The target was acetolactate synthase from Sporolactobacillus, or possibly a single domain of it. The binding site combined one face of a helix with a neighbouring beta strand, and the binder was a nanobody of 122 residues. All structures and binding outcomes described here were estimated by computation, and none was measured.

Target sequence: MLRTIVATVSSGSNVLIRMTALMAKSAIRIESLHMQRSNTQENISRISMLVDVENERQTARYVNQLDRLVDVISVADMT

Starting nanobody: QVQLQESGGGLVQAGGSLRLSCAASGNTRRILFAGWYRQAPGKEREFVAGIFSNGNLLYADSVKGRFTISRDNAKNTVYLQMNSLKPEDTAVYYCAVLRLVSPGSLFYIFYWGQGTQVTVSS

The predicted pose of the binder on its target:
Amino acid sequence: MLRTIVATVSSGSNVLIRMTALMAKSAIRIESLHMQRSNTQENISRISMLVDVENERQTARYVNQLDRLVDVISVADMT
Amino acid sequence: QVQLQESGGGLVQAGGSLRLSCAASGNTRRILFAGWYRQAPGKEREFVAGIFSNGNLLYADSVKGRFTISRDNAKNTVYLQMNSLKPEDTAVYYCAVLRLVSPGSLFYIFYWGQGTQVTVSS
């Protein structure tokens, strides 16, 4: 099933590398990712991820893993 | 679009070696990351090894010192050299790449291969 996970991150030059490393270690199949910088908040970005999961437990685990990262301000399943 | 084809899997005795290849074709520009994943029966897929466009390498702890990832940019091919193989390395191995599709919008797509079976007998 397809889920949309949205994260707000504090962004810097290395945020893509850190997110890619997390995605590489993820057990969840990621189909696509879109990153958008905030126009109003310096060094804040929104990352939208389209993931293919077998069940809601996988989604919750991925959300919890992302939420524990230092640069992640918030993350939610926004499907 | 990117197509990935894995090869080099097979049956090997514990302690043996295999070299996996992942050939990429299609639009291979702006590949930021290429990596290997594996999935054993009844288990979730797990990360094995990856290589970033800047040359940085990443390995799962379970394979460090035994597996080596490398690439040949002229051939658009990523390799996984697997040494000192163990029965717990038995899995279907998948190649994946992360490509920046649209630089202006920071849009990325993961492309996945169909997998190659690695079986390590004791």
């Amino acid at each position: 099933m397809l889920r949309t996970i949205v994260a707000t991150v504090s962004s810097g030059s290395n945020v893509l590398i850190r997110m890619t490393a997390l995605m590489a270690k993820s057990a969840i199949r990621i189909e696509s990712l879109h990153m958008q910088r905030s126009n109003t908040q310096e060094n804040i970005s929104r990352i939208s991820m389209l993931v293919d999961v077998e069940n809601e437990r996988q989604t919750a685990r991925y959300v919890n893993q992302l939420d524990r990262l230092v640069d992640v301000i918030s993350v939610a399943d926004m499907t | 679009q990117v197509q990935l084809q894995e090869s080099g899997g097979g049956l090997v005795q514990a302690g043996g070696s295999l070299r996996l290849s992942c050939a990429a074709s299609g639009n291979t520009r702006r590949i930021l990351f290429a990596g290997w994943y594996r999935q054993a029966p009844g288990k979730e897929r797990e990360f094995v090894a990856g290589i970033f466009s800047n040359g940085n390498l990443l390995y799962a702890d379970s394979v460090k010192g035994r597996f080596t990832i490398s690439r040949d940019n002229a051939k658009n091919t990523v390799y996984l050299q697997m040494n000192s193989l163990k029965p717990e390395d038995t899995a279907v191995y998948y190649c994946a790449v992360l490509r920046l599709v649209s630089p202006g919008s920071l849009f990325y797509i993961f492309y996945w291969g169909q997998g190659t079976q690695v079986t390590v007998s004791s």

Residues were numbered sequentially along each chain, without an antibody numbering scheme. In the starting model, the nanobody's CDR1, CDR2 and nearby framework covered the target's helix around Thr20, Ala21, Ala24 and Lys25. Its CDR3 ran alongside the target's strand from Ile30 to Met35, joined to it by backbone hydrogen bonds. Each step edited the nanobody and was compared with the baseline, the best design up to that point.

Step 1 was Phe52→Pro + Leu58→Ala + Leu106→Tyr. In CDR2, Phe52 had rested on the target's Thr20 and Ala21, and Leu58 on its Ala21 and Lys25. In CDR3, Leu106 had packed against the target's Met35 and shared a backbone hydrogen bond with it. With these edits the nanobody was predicted to become a weaker binder. No reliable pose emerged, so its new contacts were unknown. Shrinking both CDR2 side chains may have left the helix poorly covered.

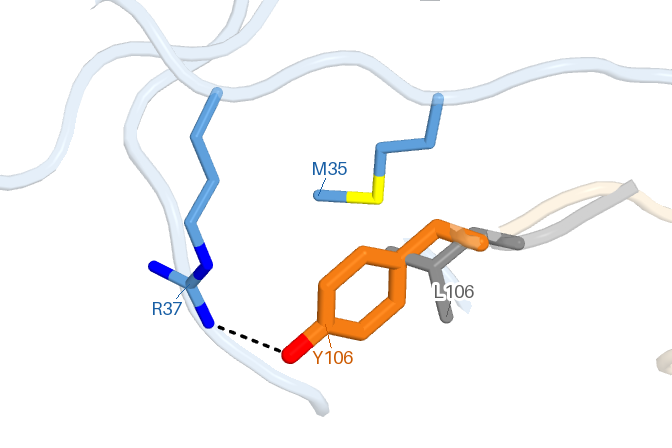
Leu106→Tyr near the target's Met35 and Arg37, with the old side chain in gray, the new one in orange and target residues in blue. Here and below, any dashes link polar atoms that lie close in one sampled model; the discussion ignores those that don't recur across predictions.

Step 2 made Phe33→Ile + Tyr108→Phe + Phe110→Leu. Phe33, in CDR1, had lain on the target's Thr20 and Ala24. Tyr108 had packed on the target's Leu16 and Leu33, and Phe110 on its Ile30, with backbone bonds to Leu33 and Glu31 respectively. The computed call was weaker binding than the baseline, and the model could not place the variant with confidence. All three replacements were hydrophobic, which suggested that shape or the lost hydroxyl mattered too.

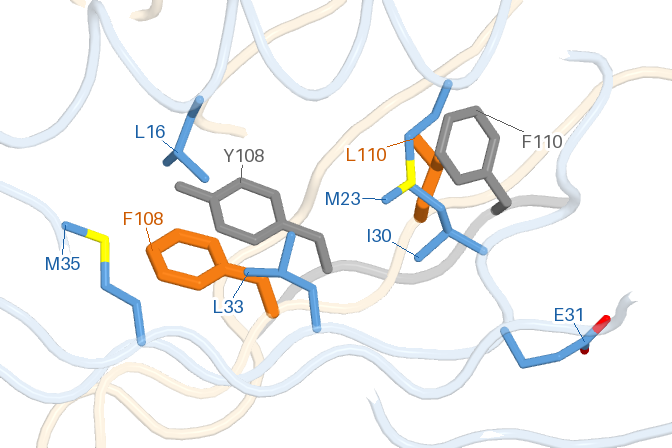
Tyr108→Phe and Phe110→Leu beside the target's Leu16, Ile30, Glu31 and Leu33.

Step 3 combined Leu32→Ile + Leu106→Ile + Tyr108→Phe. The nanobody's Leu32, in CDR1, had only grazed the target's Leu16, while Leu106 and Tyr108 had gripped the target strand at Met35 and Leu33. Contact with the target was expected to weaken, and again the pose was uncertain. Isoleucine branches closer to the backbone than leucine, so even these mild-looking edits could have changed the fit.

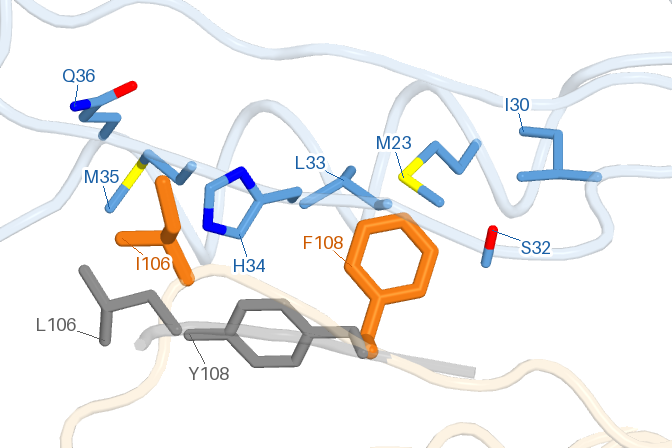
Tyr108→Phe and Leu106→Ile, laid onto the baseline pose, along the target's Leu33, His34 and Met35.

Step 4 tried Phe52→Leu + Phe107→Ser + Phe110→Asp. The old rings had covered the target's Thr20 and Ala21, its Ser32 and His34, and its Ile30, respectively. Predicted affinity declined, with no dependable pose. Removing three aromatic rings probably cost packing, and aspartate would have put a charge beside the target's nonpolar Ile30.

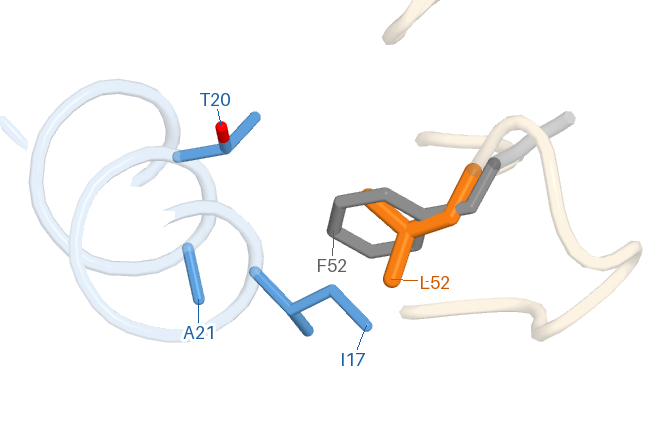
Phe52→Leu, overlaid on the baseline pose, by the target's Ile17, Thr20 and Ala21.

Step 5 introduced Phe33→Ser + Leu98→Ser + Phe107→Val. The nanobody's Phe33 had covered the target's Thr20 and Ala24, Leu98 in CDR3 had brushed its Thr20, and Phe107 had lain over its Ser32 and His34. The model indicated that this variant would likely bind worse and found no convincing placement for it. Every side chain became smaller, plausibly leaving gaps against both helix and strand.

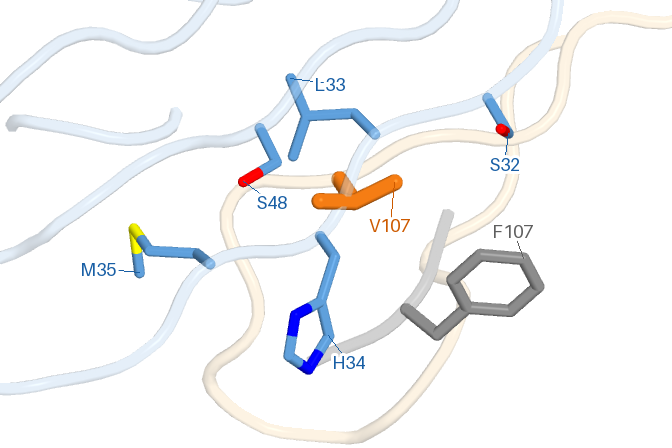
Phe107→Val, placed on the baseline pose, near the target's Ser32 and His34.

Step 6 was Leu98→Val + Leu106→Gly + Tyr108→Phe. Leu98 had been in light contact with the target's Thr20, Leu106 had packed on its Met35, and Tyr108 on its Leu16 and Leu33. Predicted binding went down, and the pose was unresolved. Glycine can still form backbone bonds, but it offers no side chain for packing and may have made CDR3 floppier. The starting design remained the baseline.

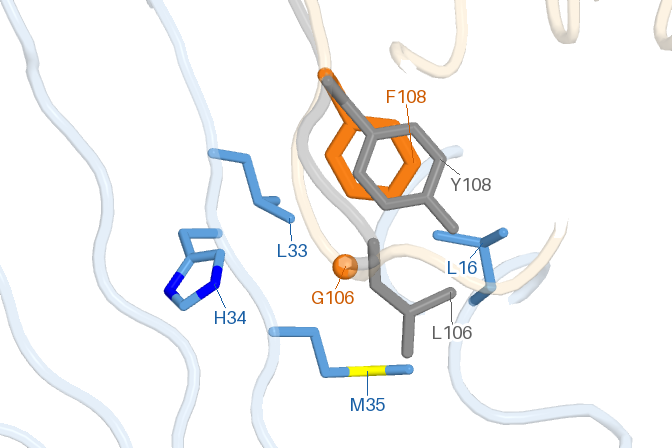
Tyr108→Phe and Leu106→Gly, set on the baseline pose, with the target's Leu16, Leu33 and Met35.

Step 7 brought Asn56→Glu + Phe107→Tyr + Ile109→Tyr + Phe110→Met. Asn56, in CDR2, had had no stable partner. Phe107 had covered the target's Ser32 and His34, Ile109 had skimmed its Glu31 and Ser32, and Phe110 had packed on its Ile30. The nanobody was predicted to become a tighter binder, and this became the baseline. Tyr107 kept its packing and added a hydrogen bond to the target's Ser32, while Met110 preserved the Ile30 contact and the backbone bond to Glu31. Tyr109 stayed peripheral, and Glu56 just reached the target's Ile17. Elsewhere, the nanobody's Asn54 and Leu98 settled on the target's Ile17 and Ile30. Its framework lost the packing of Tyr37 on the target's Ala24 and the salt bridge from Glu44 to the target's Arg61. The gains apparently outweighed these losses, though no single edit could take the credit.

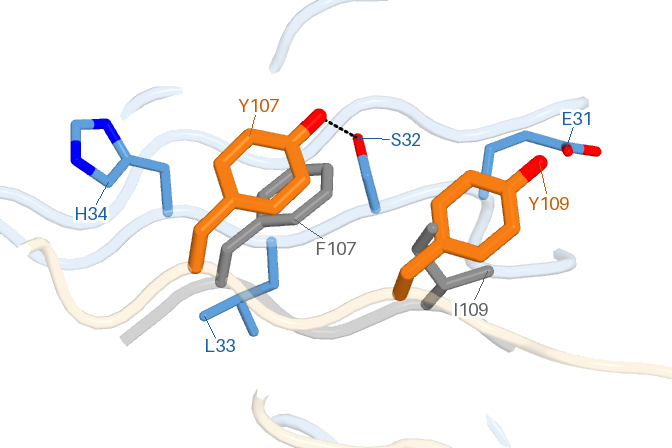
Phe107→Tyr and Ile109→Tyr over the target's Glu31, Ser32 and His34.

Step 8 made Leu32→Arg + Phe52→Tyr + Leu98→Asn. In the new baseline, the nanobody's Leu32 had packed on the target's Leu16 and Ile17, Phe52 on its Ile17, Thr20 and Ala21, and Leu98 on its Ile30. The computed result was much weaker binding, without a trustworthy pose. Each edit brought a charged or polar group to a largely nonpolar surface, where shedding water was probably costly.

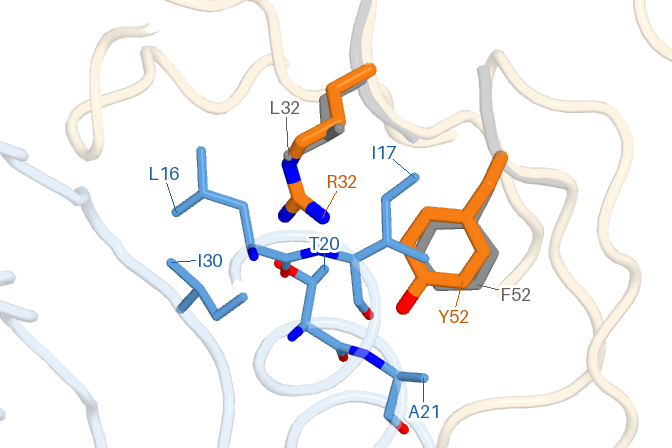
Phe52→Tyr and Leu32→Arg, laid onto the baseline pose, facing the target's Leu16, Ile17, Thr20 and Ala21.

Step 9 combined Thr28→Ile + Phe33→Tyr + Ser105→Glu. Thr28, in CDR1, had made no lasting contact. The nanobody's Phe33 had packed on the target's Thr20 and Ala24, and Ser105, in CDR3, had made a backbone hydrogen bond with its His34. Contact was expected to strengthen, and all three edits were carried forward. Tyr33 and Glu105 kept the same interactions, and Ile28 stayed clear of the target, so the contacts did not explain the gain.

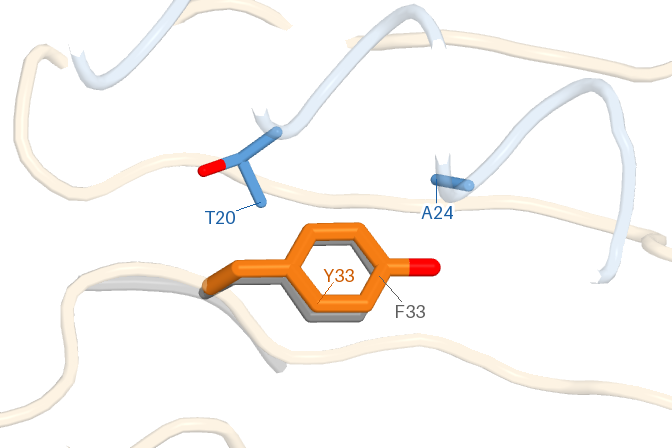
Phe33→Tyr against the target's Thr20 and Ala24.

Step 10 tried Glu56→Val + Glu105→Leu + Met110→Leu. Glu56 had grazed the target's Ile17, Glu105 had bonded to its His34, and Met110 had packed on its Ile30 while pairing with its Glu31. Predicted affinity fell sharply, and no firm pose was found. Branched leucine may have fitted less well than flexible methionine, but the loss of two negative charges could equally have been responsible.

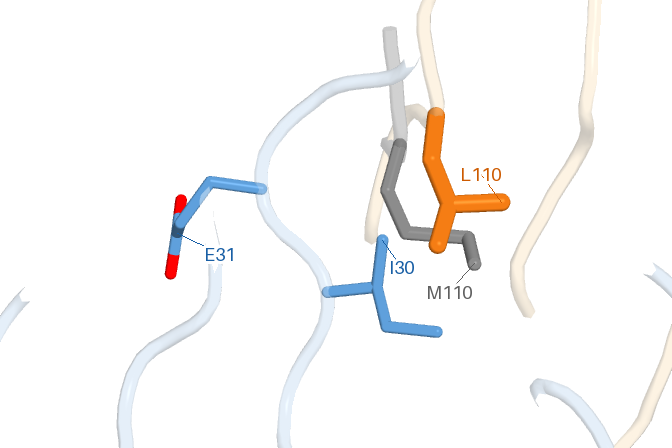
Met110→Leu next to the target's Ile30 and Glu31.

Step 11 introduced Leu98→His + Leu106→Ile + Tyr108→Phe. The old residues had packed on the target's Ile30, Met35 and Leu33, respectively. The variant was modelled as likely to bind far worse, and its placement was uncertain. Histidine may have been too polar beside the target's Ile30. Tyr108→Phe had also appeared in three earlier losing variants, which made it suspect, although it had always come with other edits.

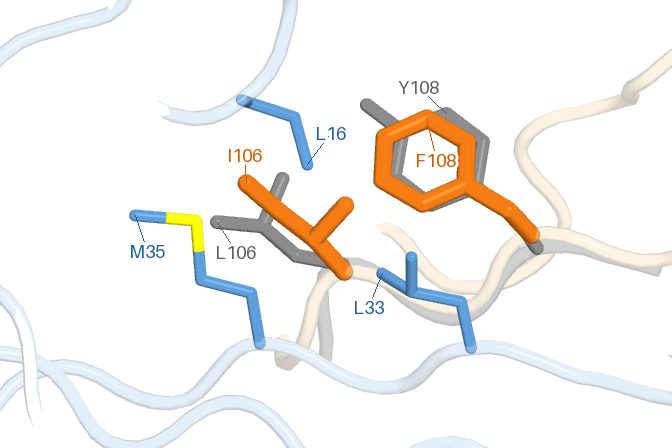
Tyr108→Phe and Leu106→Ile near the target's Leu16, Leu33 and Met35.

Step 12 was Arg30→Ser + Arg99→Gly + Tyr109→Leu. Neither the nanobody's Arg30, in CDR1, nor its Arg99, in CDR3, had held onto the target, while Tyr109 had come to rest on the target's Ser32. Predicted binding went up, and the variant became the baseline. Ser30 and Gly99 remained out of contact, and Leu109 only skimmed the target's Glu31 and Ser32. The nanobody's Tyr33 and Met110, however, both gained packing on the target's Met23. The benefit may have been indirect, with smaller side chains letting the loops settle against the helix.

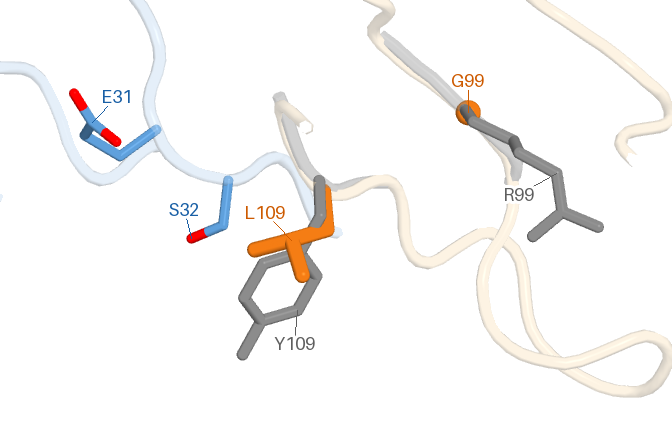
Tyr109→Leu and Arg99→Gly, shown with the target's Glu31 and Ser32.

Step 13 made Leu32→Asp + Phe52→Val + Leu98→Gly. The nanobody's Leu32 had packed on the target's Leu16, Phe52 had spanned its Ile17, Thr20 and Ala21, and Leu98 had lightly touched its Thr20 and Ile30. The nanobody was predicted to become a much weaker binder, with no credible pose. The likely causes were lost hydrophobic bulk and a charge placed beside the target's Leu16.

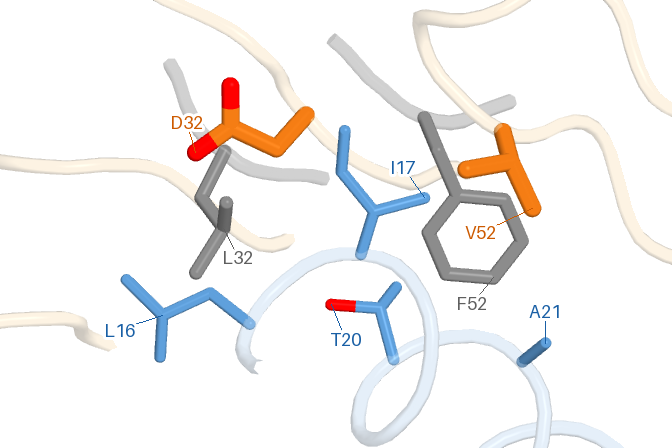
Phe52→Val and Leu32→Asp opposite the target's Leu16, Ile17, Thr20 and Ala21.

Step 14 combined Leu32→Tyr + Phe52→Leu + Asn54→Gln + Leu106→Trp. The nanobody's Leu32 had sat on the target's Leu16, Phe52 on its Ile17, Thr20 and Ala21, Asn54 on its Ile17, and Leu106 on its Met35. The computed call was far weaker binding than the baseline. Tyr32 packed on the target's Leu16 and Thr20 and bonded to the backbone of its Ile17, and Trp106 kept hold of its Met35. But Leu52 packed only on the target's Thr20, and Gln54 scarcely reached its Ile17. The nanobody's Tyr33 and Met110 both lost the target's Met23, while Tyr33, Phe47 and Leu58 gained its Ala24, Lys25 and Ala21, respectively. The new contacts seemingly could not replace the packing lost at the target's Ile17 and Met23.

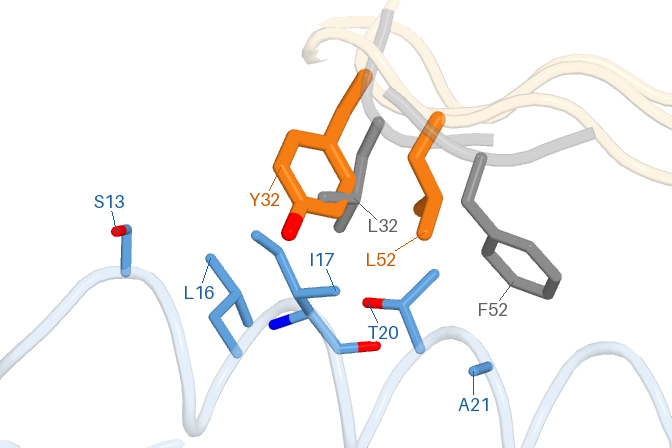
Leu32→Tyr and Phe52→Leu on the target's helix at Leu16, Ile17, Thr20 and Ala21.

Step 15 tried Phe52→Asp + Leu98→Ser + Tyr107→Arg. Phe52 had covered the target's Ile17, Thr20 and Ala21, Leu98 had brushed its Thr20 and Ile30, and Tyr107 had packed on its Ser32 and His34. Contact was expected to weaken. The pose shifted, leaving Asp52 on the target's Ile17 alone and Ser98 grazing its Leu33. Arg107 packed on the target's Leu33 and His34 and hydrogen-bonded to its Ser32 and the backbone of its Ser48. The nanobody's Leu32 reached the target's Met35, and Tyr33 gained its Ile17 and a bond to its Thr20. However, Tyr33 left the target's Met23 and Phe47 left its Ala24. Extra hydrogen bonds apparently did not make up for the disturbed helix packing.

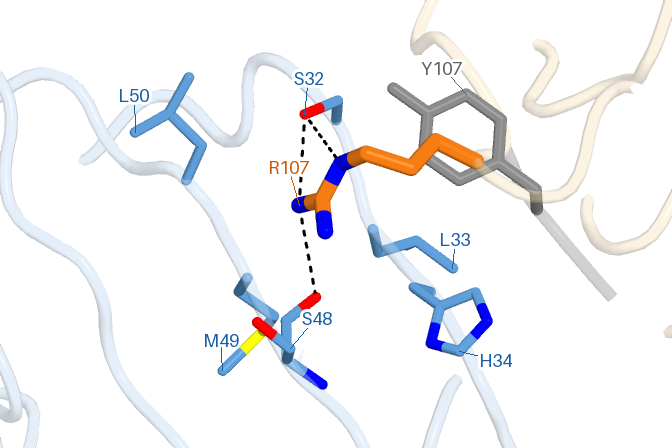
Tyr107→Arg among the target's Ser32, Leu33, His34 and Ser48.

Step 16 introduced Leu106→Met + Tyr107→Leu + Leu109→Ile. Leu106 had packed on and paired with the target's Met35, Tyr107 had covered its Ser32 and His34, and Leu109 had skimmed its Glu31 and Ser32. Predicted affinity improved, and the edits were kept. Met106 retained both interactions with the target's Met35, Leu107 packed only on its His34, and Ile109 stayed marginal. No new contact accounted for the gain, though flexible methionine may have fitted better. Evidently position 107 did not need a ring or a hydroxyl.

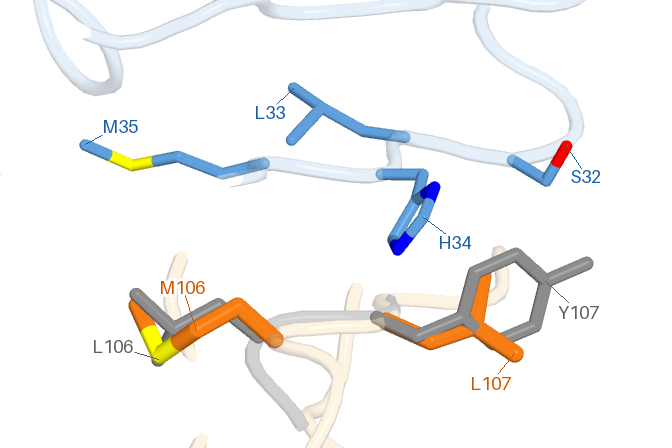
Leu106→Met and Tyr107→Leu along the target's Ser32, His34 and Met35.

That variant was the best overall, with a confidently modelled interface and far better predicted binding than the start. It carried Thr28→Ile + Arg30→Ser + Phe33→Tyr + Asn56→Glu + Arg99→Gly + Ser105→Glu + Leu106→Met + Phe107→Leu + Phe110→Met, with position 109 back at its original isoleucine.

Final nanobody: QVQLQESGGGLVQAGGSLRLSCAASGNIRSILYAGWYRQAPGKEREFVAGIFSNGELLYADSVKGRFTISRDNAKNTVYLQMNSLKPEDTAVYYCAVLGLVSPGEMLYIMYWGQGTQVTVSS

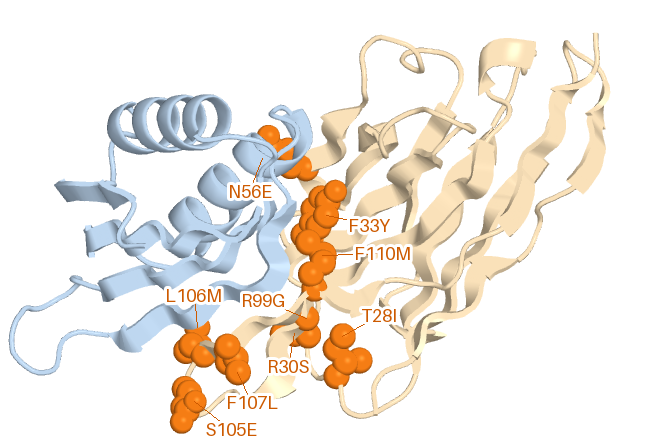
The whole final complex, with the target in pale blue, the nanobody in pale orange and side chains that differ from the start as orange spheres.

Taken together, the predictions favored a binder that paired with the target's strand and covered its helix with mostly hydrophobic side chains, though grouped edits left each individual preference tentative. Along the strand, the nanobody's positions 105, 106, 108 and 110 made backbone bonds with the target's His34, Met35, Leu33 and Glu31. The favored side chains were glutamate at 105, methionine at 106 and 110, tyrosine at 108, and leucine or an aromatic ring at 107, over the target's His34. On the helix, the predictions favored the nanobody's Leu32 against the target's Leu16, Tyr33 against its Thr20 and Met23, and Phe52 across its Ile17, Thr20 and Ala21, supported by the nanobody's Phe47, Asn54 and Leu58.

Every variant that replaced the nanobody's Leu32, Phe52, Leu98 or Tyr108 was predicted to bind worse, so these looked worth keeping. The predictions also argued against small or charged side chains at the main packing positions, whereas the nanobody's positions 28, 30, 99 and 109 tolerated change. Two like-charge pairs remained as possible, untested weaknesses: the nanobody's Glu44 near the target's Glu54, and its Lys64 near the target's Lys25.